Target, a HEPN domain-containing protein from Eubacteriales: MPDHNSLQKDYAKYRIERAREDLEAAHLLYDAGNYRIANNRAYYAIFHAMRAVLVFDNFDSSKHSGVIAEFRRRYIKEGIFPIEISKMIGSAFTIRNASDYDDMFIASKSETEEQINNAEYVYRILSEYISRQTI

Starting design, a 68-residue minibinder: DEDEEETREEIREQRKFIRDLLKALKKGGKDREPYLKAYREALKEAVKELAELVKEQKKEERRKRKRQ

Predicted structure:
Amino acid sequence: MPDHNSLQKDYAKYRIERAREDLEAAHLLYDAGNYRIANNRAYYAIFHAMRAVLVFDNFDSSKHSGVIAEFRRRYIKEGIFPIEISKMIGSAFTIRNASDYDDMFIASKSETEEQINNAEYVYRILSEYISRQTI
Amino acid sequence: DEDEEETREEIREQRKFIRDLLKALKKGGKDREPYLKAYREALKEAVKELAELVKEQKKEERRKRKRQ
Repeated sequence: MPDHNSLQKDYAKYRIERAREDLEAAHLLYDAGNYRIANNRAYYAIFHAMRAVLVFDNFDSSKHSGVIAEFRRRYIKEGIFPIEISKMIGSAFTIRNASDYDDMFIASKSETEEQINNAEYVYRILSEYISRQTI
Repeated sequence: DEDEEETREEIREQRKFIRDLLKALKKGGKDREPYLKAYREALKEAVKELAELVKEQKKEERRKRKRQ
């Protein structure tokens, strides 16, 4: 029978794979010049990476505010990940909200490139952490 | 309650985002890959996210009924 730890590892792997797929989509959309949608995918890559990490804390939510708050409390406040990760999360969420709720918002190429680079960094750091939990 | 309102807002937003992707695909009619691949991947992930939000909404509705 699968144990609880094995089920956590499988679920975290599922979530981090979703994050990887979103990051790939963000890169493709950036190359195609669709910066609004690229920024949306970059944020969701970060979101699913956070959800993947939180699986090991028995926390699972689809709520943006709850996930960000819990991740910051458990991993930023406690010094596990650098504060730059928290700033990148906030920036990505702000840009995603502007893109999704403000029809007049226009994302620049350079701003979008920065967001994708941030998402790549967050994904890499969180993915490395998850790999250490799944040995 | 506030949890139900957040879930409702995100469902509304995901539906709008899917509609925007479908509109972008209609306006395309241009080069194929990677442009079409990028839109299809974003659509696939948006549909997965919407499905999760709908499941969350159903859980919140069941929780509410148990309290009544």

The site is largely helical. It includes a basic patch (R15, R18, R41, R51) beside acidic E21, D22 and E24, nonpolar L28, L29 and I37, and a polar stretch around Y44, K63, H64, R96 and D100. The binder meets it with two helices, and every replacement is in the binder. All structures and binding outcomes here are computed, not measured.

Binding after E10I/E13F is predicted to be weaker than in the starting design. On helix 1, E10 hydrogen-bonds to target H64 and forms a salt bridge with R96, while E13 lies against target D100 and Y101. The candidate has no reliable pose. Isoleucine cannot make E10's polar contacts, a plausible cause, though F13 may contribute.

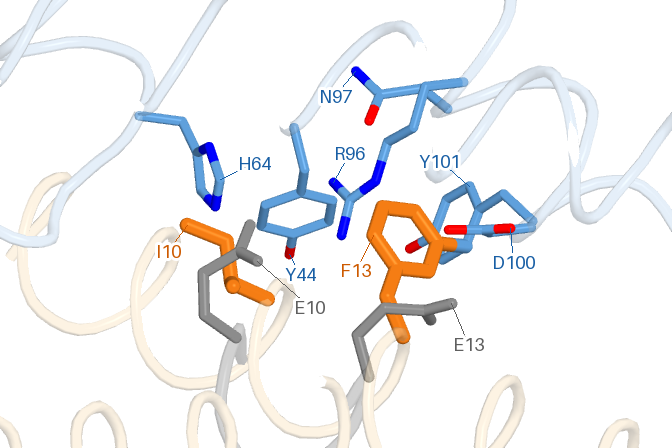
E10I and E13F near target H64, R96, D100 and Y101, with old side chains gray, new ones orange and target residues blue. Here and below, any dashes link polar atoms that lie close in one sampled model; the text counts only contacts that most of the models share.

Carrying E10K/E49L, the binder is expected to bind more weakly than the working design. K10 would bring a positive charge toward target R96. L49, on helix 2, gives up a salt bridge to target R18 and a hydrogen bond to H48. Either could explain why the binder cannot be placed with confidence.

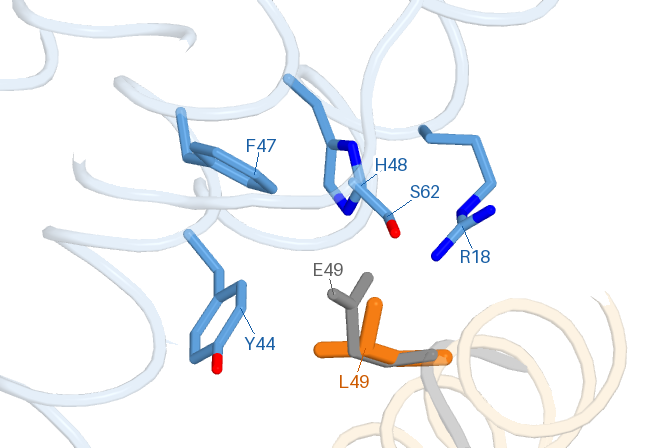
E49L, laid onto the earlier pose, near target R18, Y44 and H48.

According to the prediction, the T7V/D20N variant binds about as well as the working design. Valine trades a hydrogen bond to target K63 for packing against it, and N20 loses the salt bridge to target R36. Neither helix 1 bond seems essential, and the replacements are not kept.

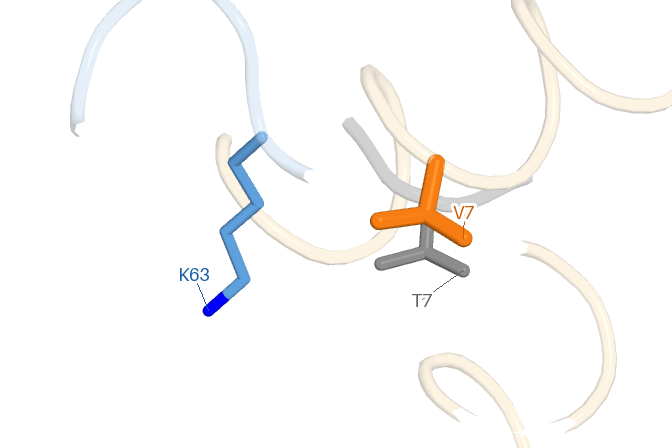
T7V beside target K63.

The computed outcome of E6D is no real change in binding. E6 rests on target K63 and hydrogen-bonds to S65, whereas the shorter aspartate makes no lasting contact. Small gains elsewhere, such as binder Y35 against target D31, may compensate. E6 stays.

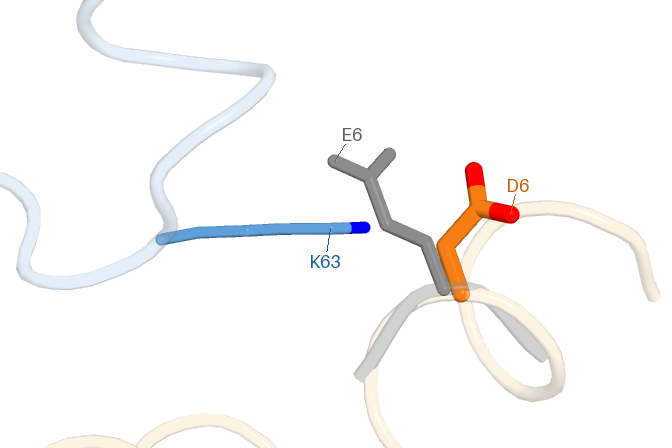
E6D near target K63, with the old binder laid onto the new pose.

Predicted effect on affinity, Q14M: detrimental. Q14, on helix 1, hydrogen-bonds to target Y44, and with methionine the pose becomes uncertain. The side chains are similar in length, which suggests that the amide is what matters.

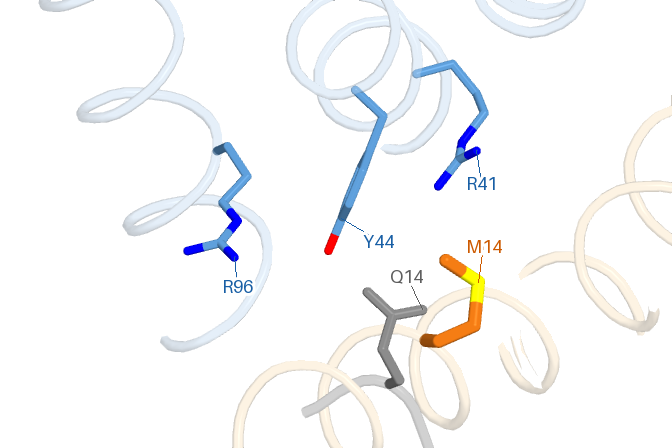
Q14M among target R41, Y44 and R96.

The model says E10K/F17L weakens the interface. Lysine again reverses the charge facing target R96, and leucine shrinks the side chain that covers target I37 and N40. No dependable pose emerges. Every weaker pair so far removes E10, which casts suspicion on that loss without isolating it.

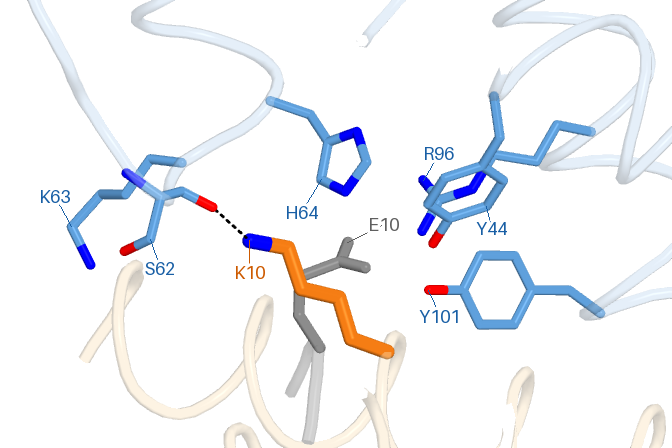
E10K near target K63, H64 and R96.

Binding after F17L/E52M is predicted to be about the same. L17 still covers target I37 and N40, so E10K is the likelier culprit in the previous candidate. On helix 2, M52 only grazes target R15, R18 and R51, with which E52 forms salt bridges. Those bridges appear dispensable here, perhaps helped by a new one from binder E13 to target R96. The working design is unchanged.

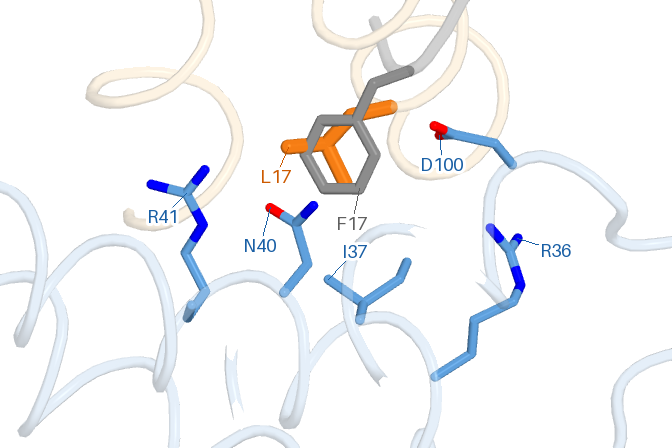
F17L near target I37, N40 and R41.

Carrying L21Y, the binder forms an interaction predicted to be weaker than that of the working design. L21, on helix 1, sits against target I37, and the tyrosine variant has no trustworthy placement. The larger ring with its hydroxyl probably fits this nonpolar contact poorly.

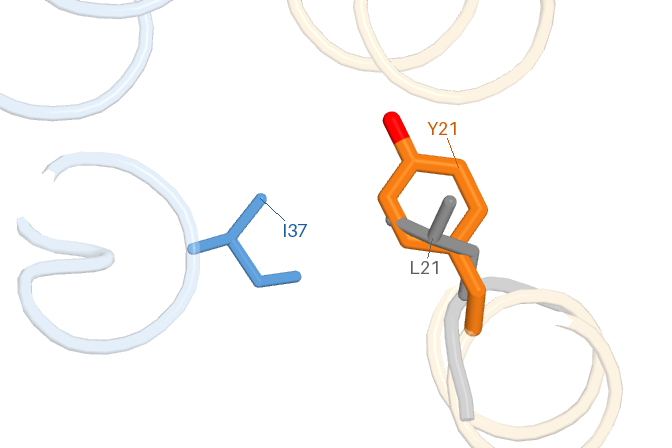
L21Y, laid onto the earlier pose, beside target I37.

According to the prediction, the Y39H/E60V variant binds worse than the working design. On helix 2, Y39 hydrogen-bonds to target N34 and leans on I37, and E60 pairs with target K63. Histidine has less reach and valine has no charge, but the pose is too uncertain to tell which matters.

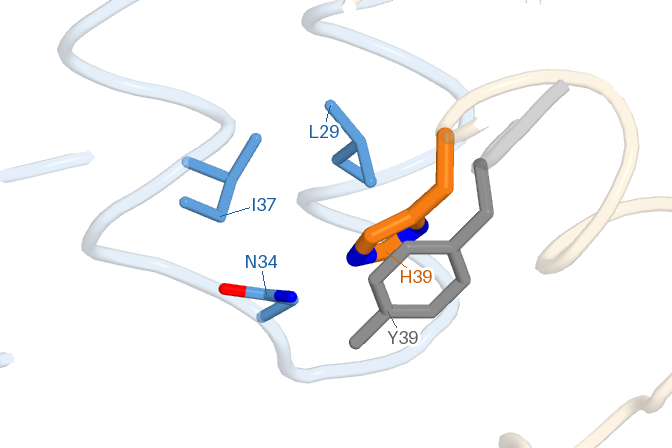
Y39H near target L29, N34 and I37.

The expected outcome of E6D/L53Y is a loss of binding, with no convincing pose. Since E6D alone is tolerated, L53Y is the likelier cause. L53, on helix 2, only brushes target S62, so its contacts explain little. Tyrosine may crowd the site or disturb the binder's own fold.

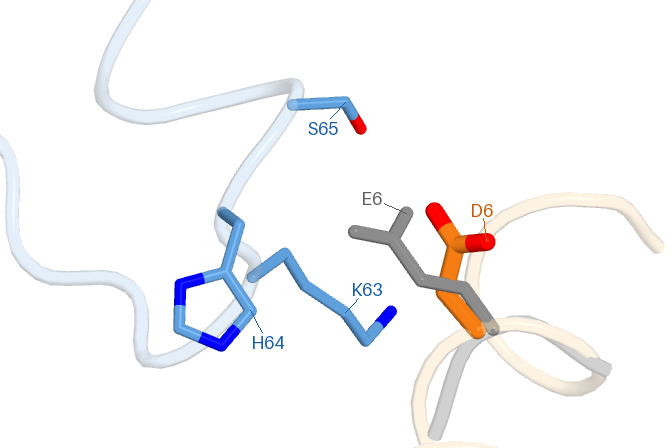
E6D, laid onto the earlier pose, near target K63, H64 and S65.

Predicted effect on affinity, F17H/E52D: detrimental. Histidine puts a polar ring against target I37, and aspartate shortens the reach toward target R15, R18 and R51. The placement is unreliable. Given the tolerance for L17 and M52, polarity at position 17 is a reasonable but unproven explanation.

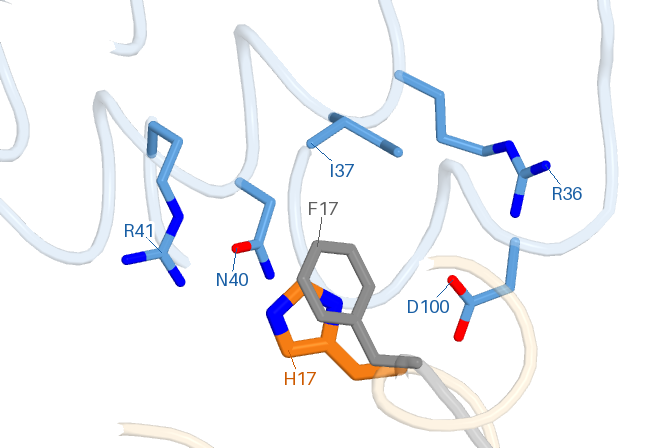
F17H near target R36, I37 and N40.

The model says K48L/E49D greatly strengthens the interface. On helix 2, K48 pairs with target E21 but presses its positive charge against target R18. Leucine keeps the packing on R18 without the repulsion, and binder K44 takes over the bridge to E21. D49 retains the contacts with target R18, Y44 and H48 and adds a salt bridge to R41. Better charge matching probably underlies the gain, though the two replacements cannot be credited separately. This becomes the working design.

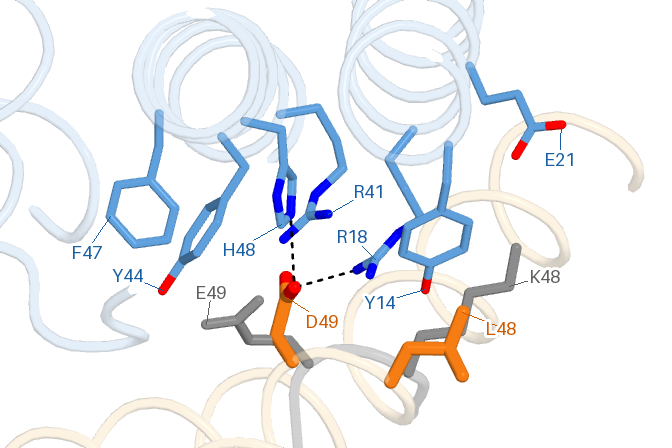
K48L and E49D near target R18, E21, R41, Y44 and H48.

Binding after Q14F/E52G is predicted to be much weaker, and the pose is unresolved. Phenylalanine cannot make Q14's hydrogen bond to target Y44, echoing Q14M. Glycine removes E52's bridges to the target arginines and may also loosen helix 2.

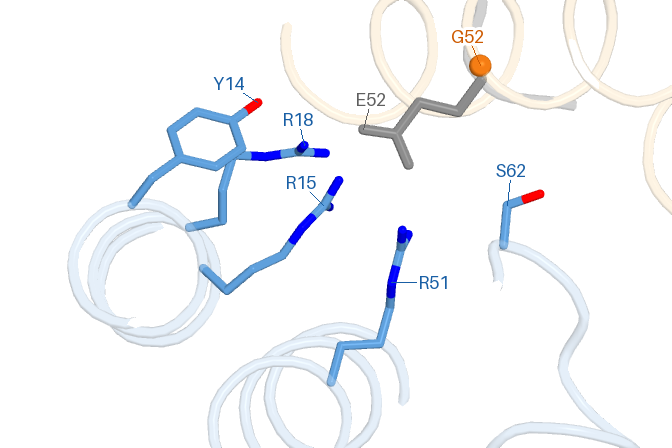
E52G, laid onto the earlier pose, near target R15, R18 and R51.

Carrying Q14E, the binder is expected to bind far more weakly than the working design. Glutamate keeps glutamine's shape but adds a charge and cannot donate a hydrogen bond. No credible pose results, even with target arginines nearby. Together with the methionine and phenylalanine results, this suggests that the spot beside target Y44 needs a neutral amide.

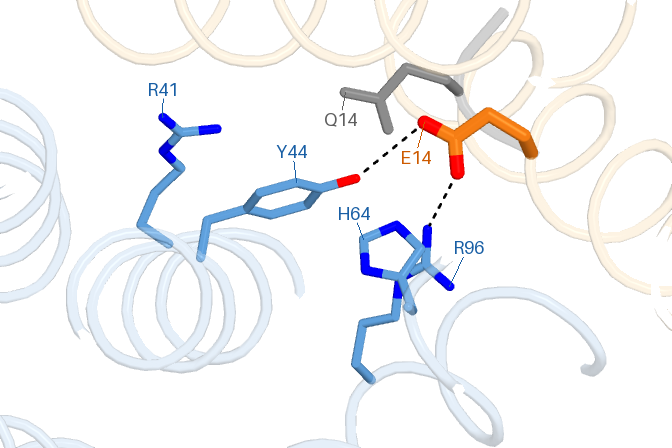
Q14E among target R41, Y44, H64 and R96.

According to the prediction, the E45N variant binds better than the working design. E45, on helix 2, forms a salt bridge with target R18 but sits close to the like charges of target E21 and D22. Asparagine hydrogen-bonds to all of them, likely suiting this mixed patch because it can both donate and accept. The gain comes despite lost bridges from binder D49 to target R41 and from binder E52 to target R18. N45 is carried forward.

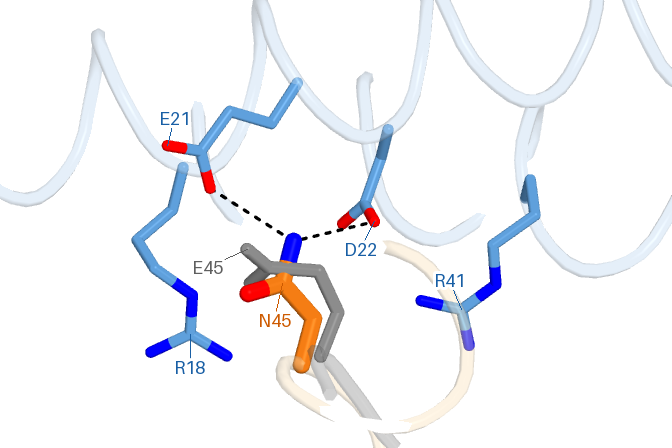
E45N near target R18, E21, D22 and R41.

The computed outcome of Y39F/E52Y is a large loss of binding, with no settled pose. F39 lacks the hydroxyl that bonds to target N34, and Y52 puts a bulky ring where glutamate pairs with target R15 and R51. Because M52 is tolerated earlier, lost charge alone is an unlikely explanation. The missing hydroxyl or the added bulk could be responsible.

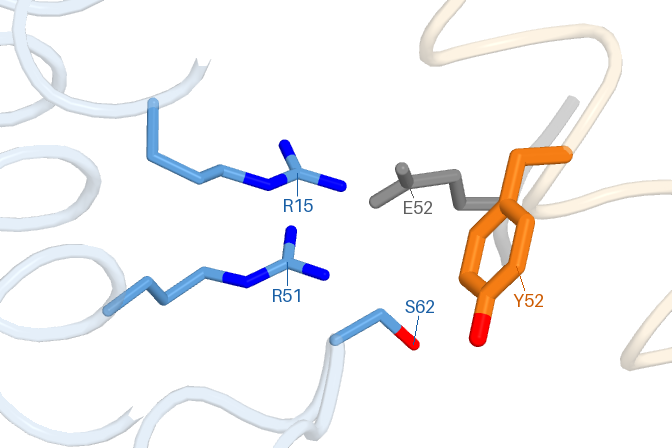
E52Y near target R15, R51 and S62.

Predicted effect on affinity, E13M/E41T: beneficial. E13, on helix 1, lies near acidic target D100, whereas methionine packs against target R96 and Y101. E41, on helix 2, faces acidic target E21 and E24, whereas threonine nestles against E21 and A25. Binder R12 also comes to rest on target Y101. Both replacements exchange repulsion for packing, so either may supply the gain, and both join the working design.

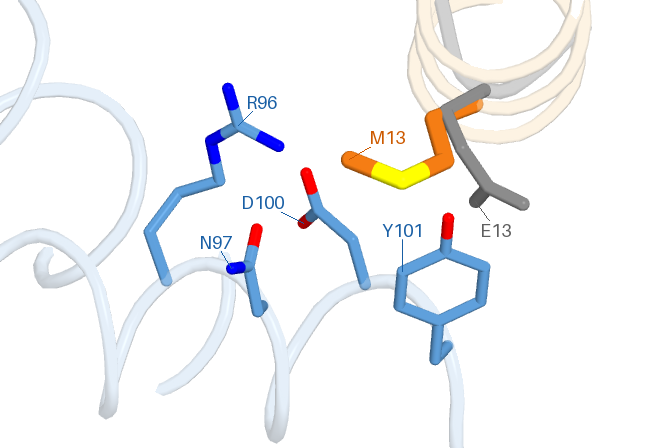
E13M near target R96, N97, D100 and Y101.

The model says K16R/P34K leaves the strength of the interface about the same. K16, on helix 1, bonds to the backbone of target D100 and pairs with D103, but lies near the like charge of target R36. Arginine only skims D100, and binder position 34 has no persistent target contact as either proline or lysine. Neither replacement is kept.

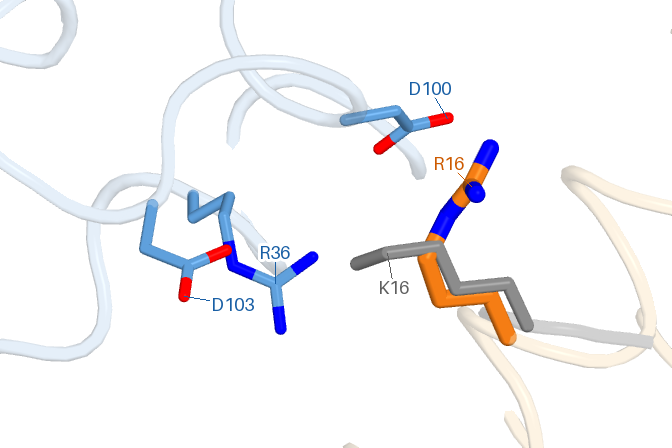
K16R near target R36, D100 and D103.

The best design overall carries E13M/E41T/E45N/K48L/E49D. It has a confidently modelled interface and is predicted to bind far better than the start.

Final design: DEDEEETREEIRMQRKFIRDLLKALKKGGKDREPYLKAYRTALKNAVLDLAELVKEQKKEERRKRKRQ

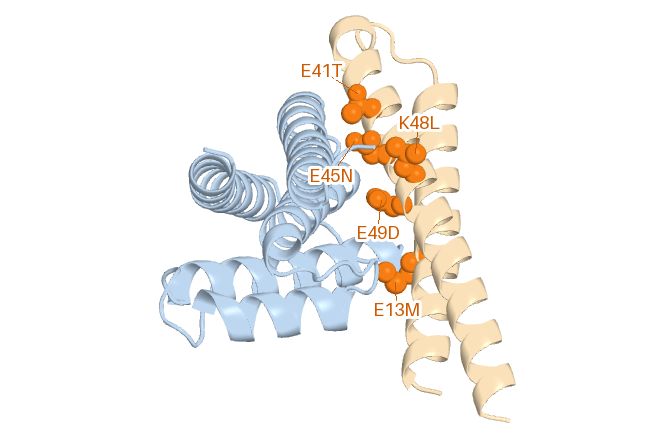
The final complex, with the target pale blue, the binder pale orange and side chains that differ from the start as orange spheres.

For this target, the predictions favor removing like-charge contacts while preserving specific polar ones. On binder helix 2, they favor a neutral amide at 45 among target R18, E21 and D22, and a nonpolar side chain at 48 against R18, paired with aspartate at 49 reaching target R18 and H48. Uncharged packing residues at binder 13 and 41, tested only together, suit the surfaces near target D100 and E21.

On helix 1, the clearest preferences are glutamine at 14 for target Y44 and leucine over tyrosine at 21 for target I37. Evidence from paired replacements also supports glutamate at binder 10 for target H64 and R96, phenylalanine or leucine at 17, and, on helix 2, tyrosine at 39 for target N34. Binder positions 6, 7, 16, 20 and 34 tolerate the replacements tried, and 52 accepts methionine.

The predictions argue against placing acids beside the target's acidic residues, lysine against its arginines, or large rings at binder 21 and probably 53. A salt bridge can be worth giving up when the same side chain also sits next to a like charge.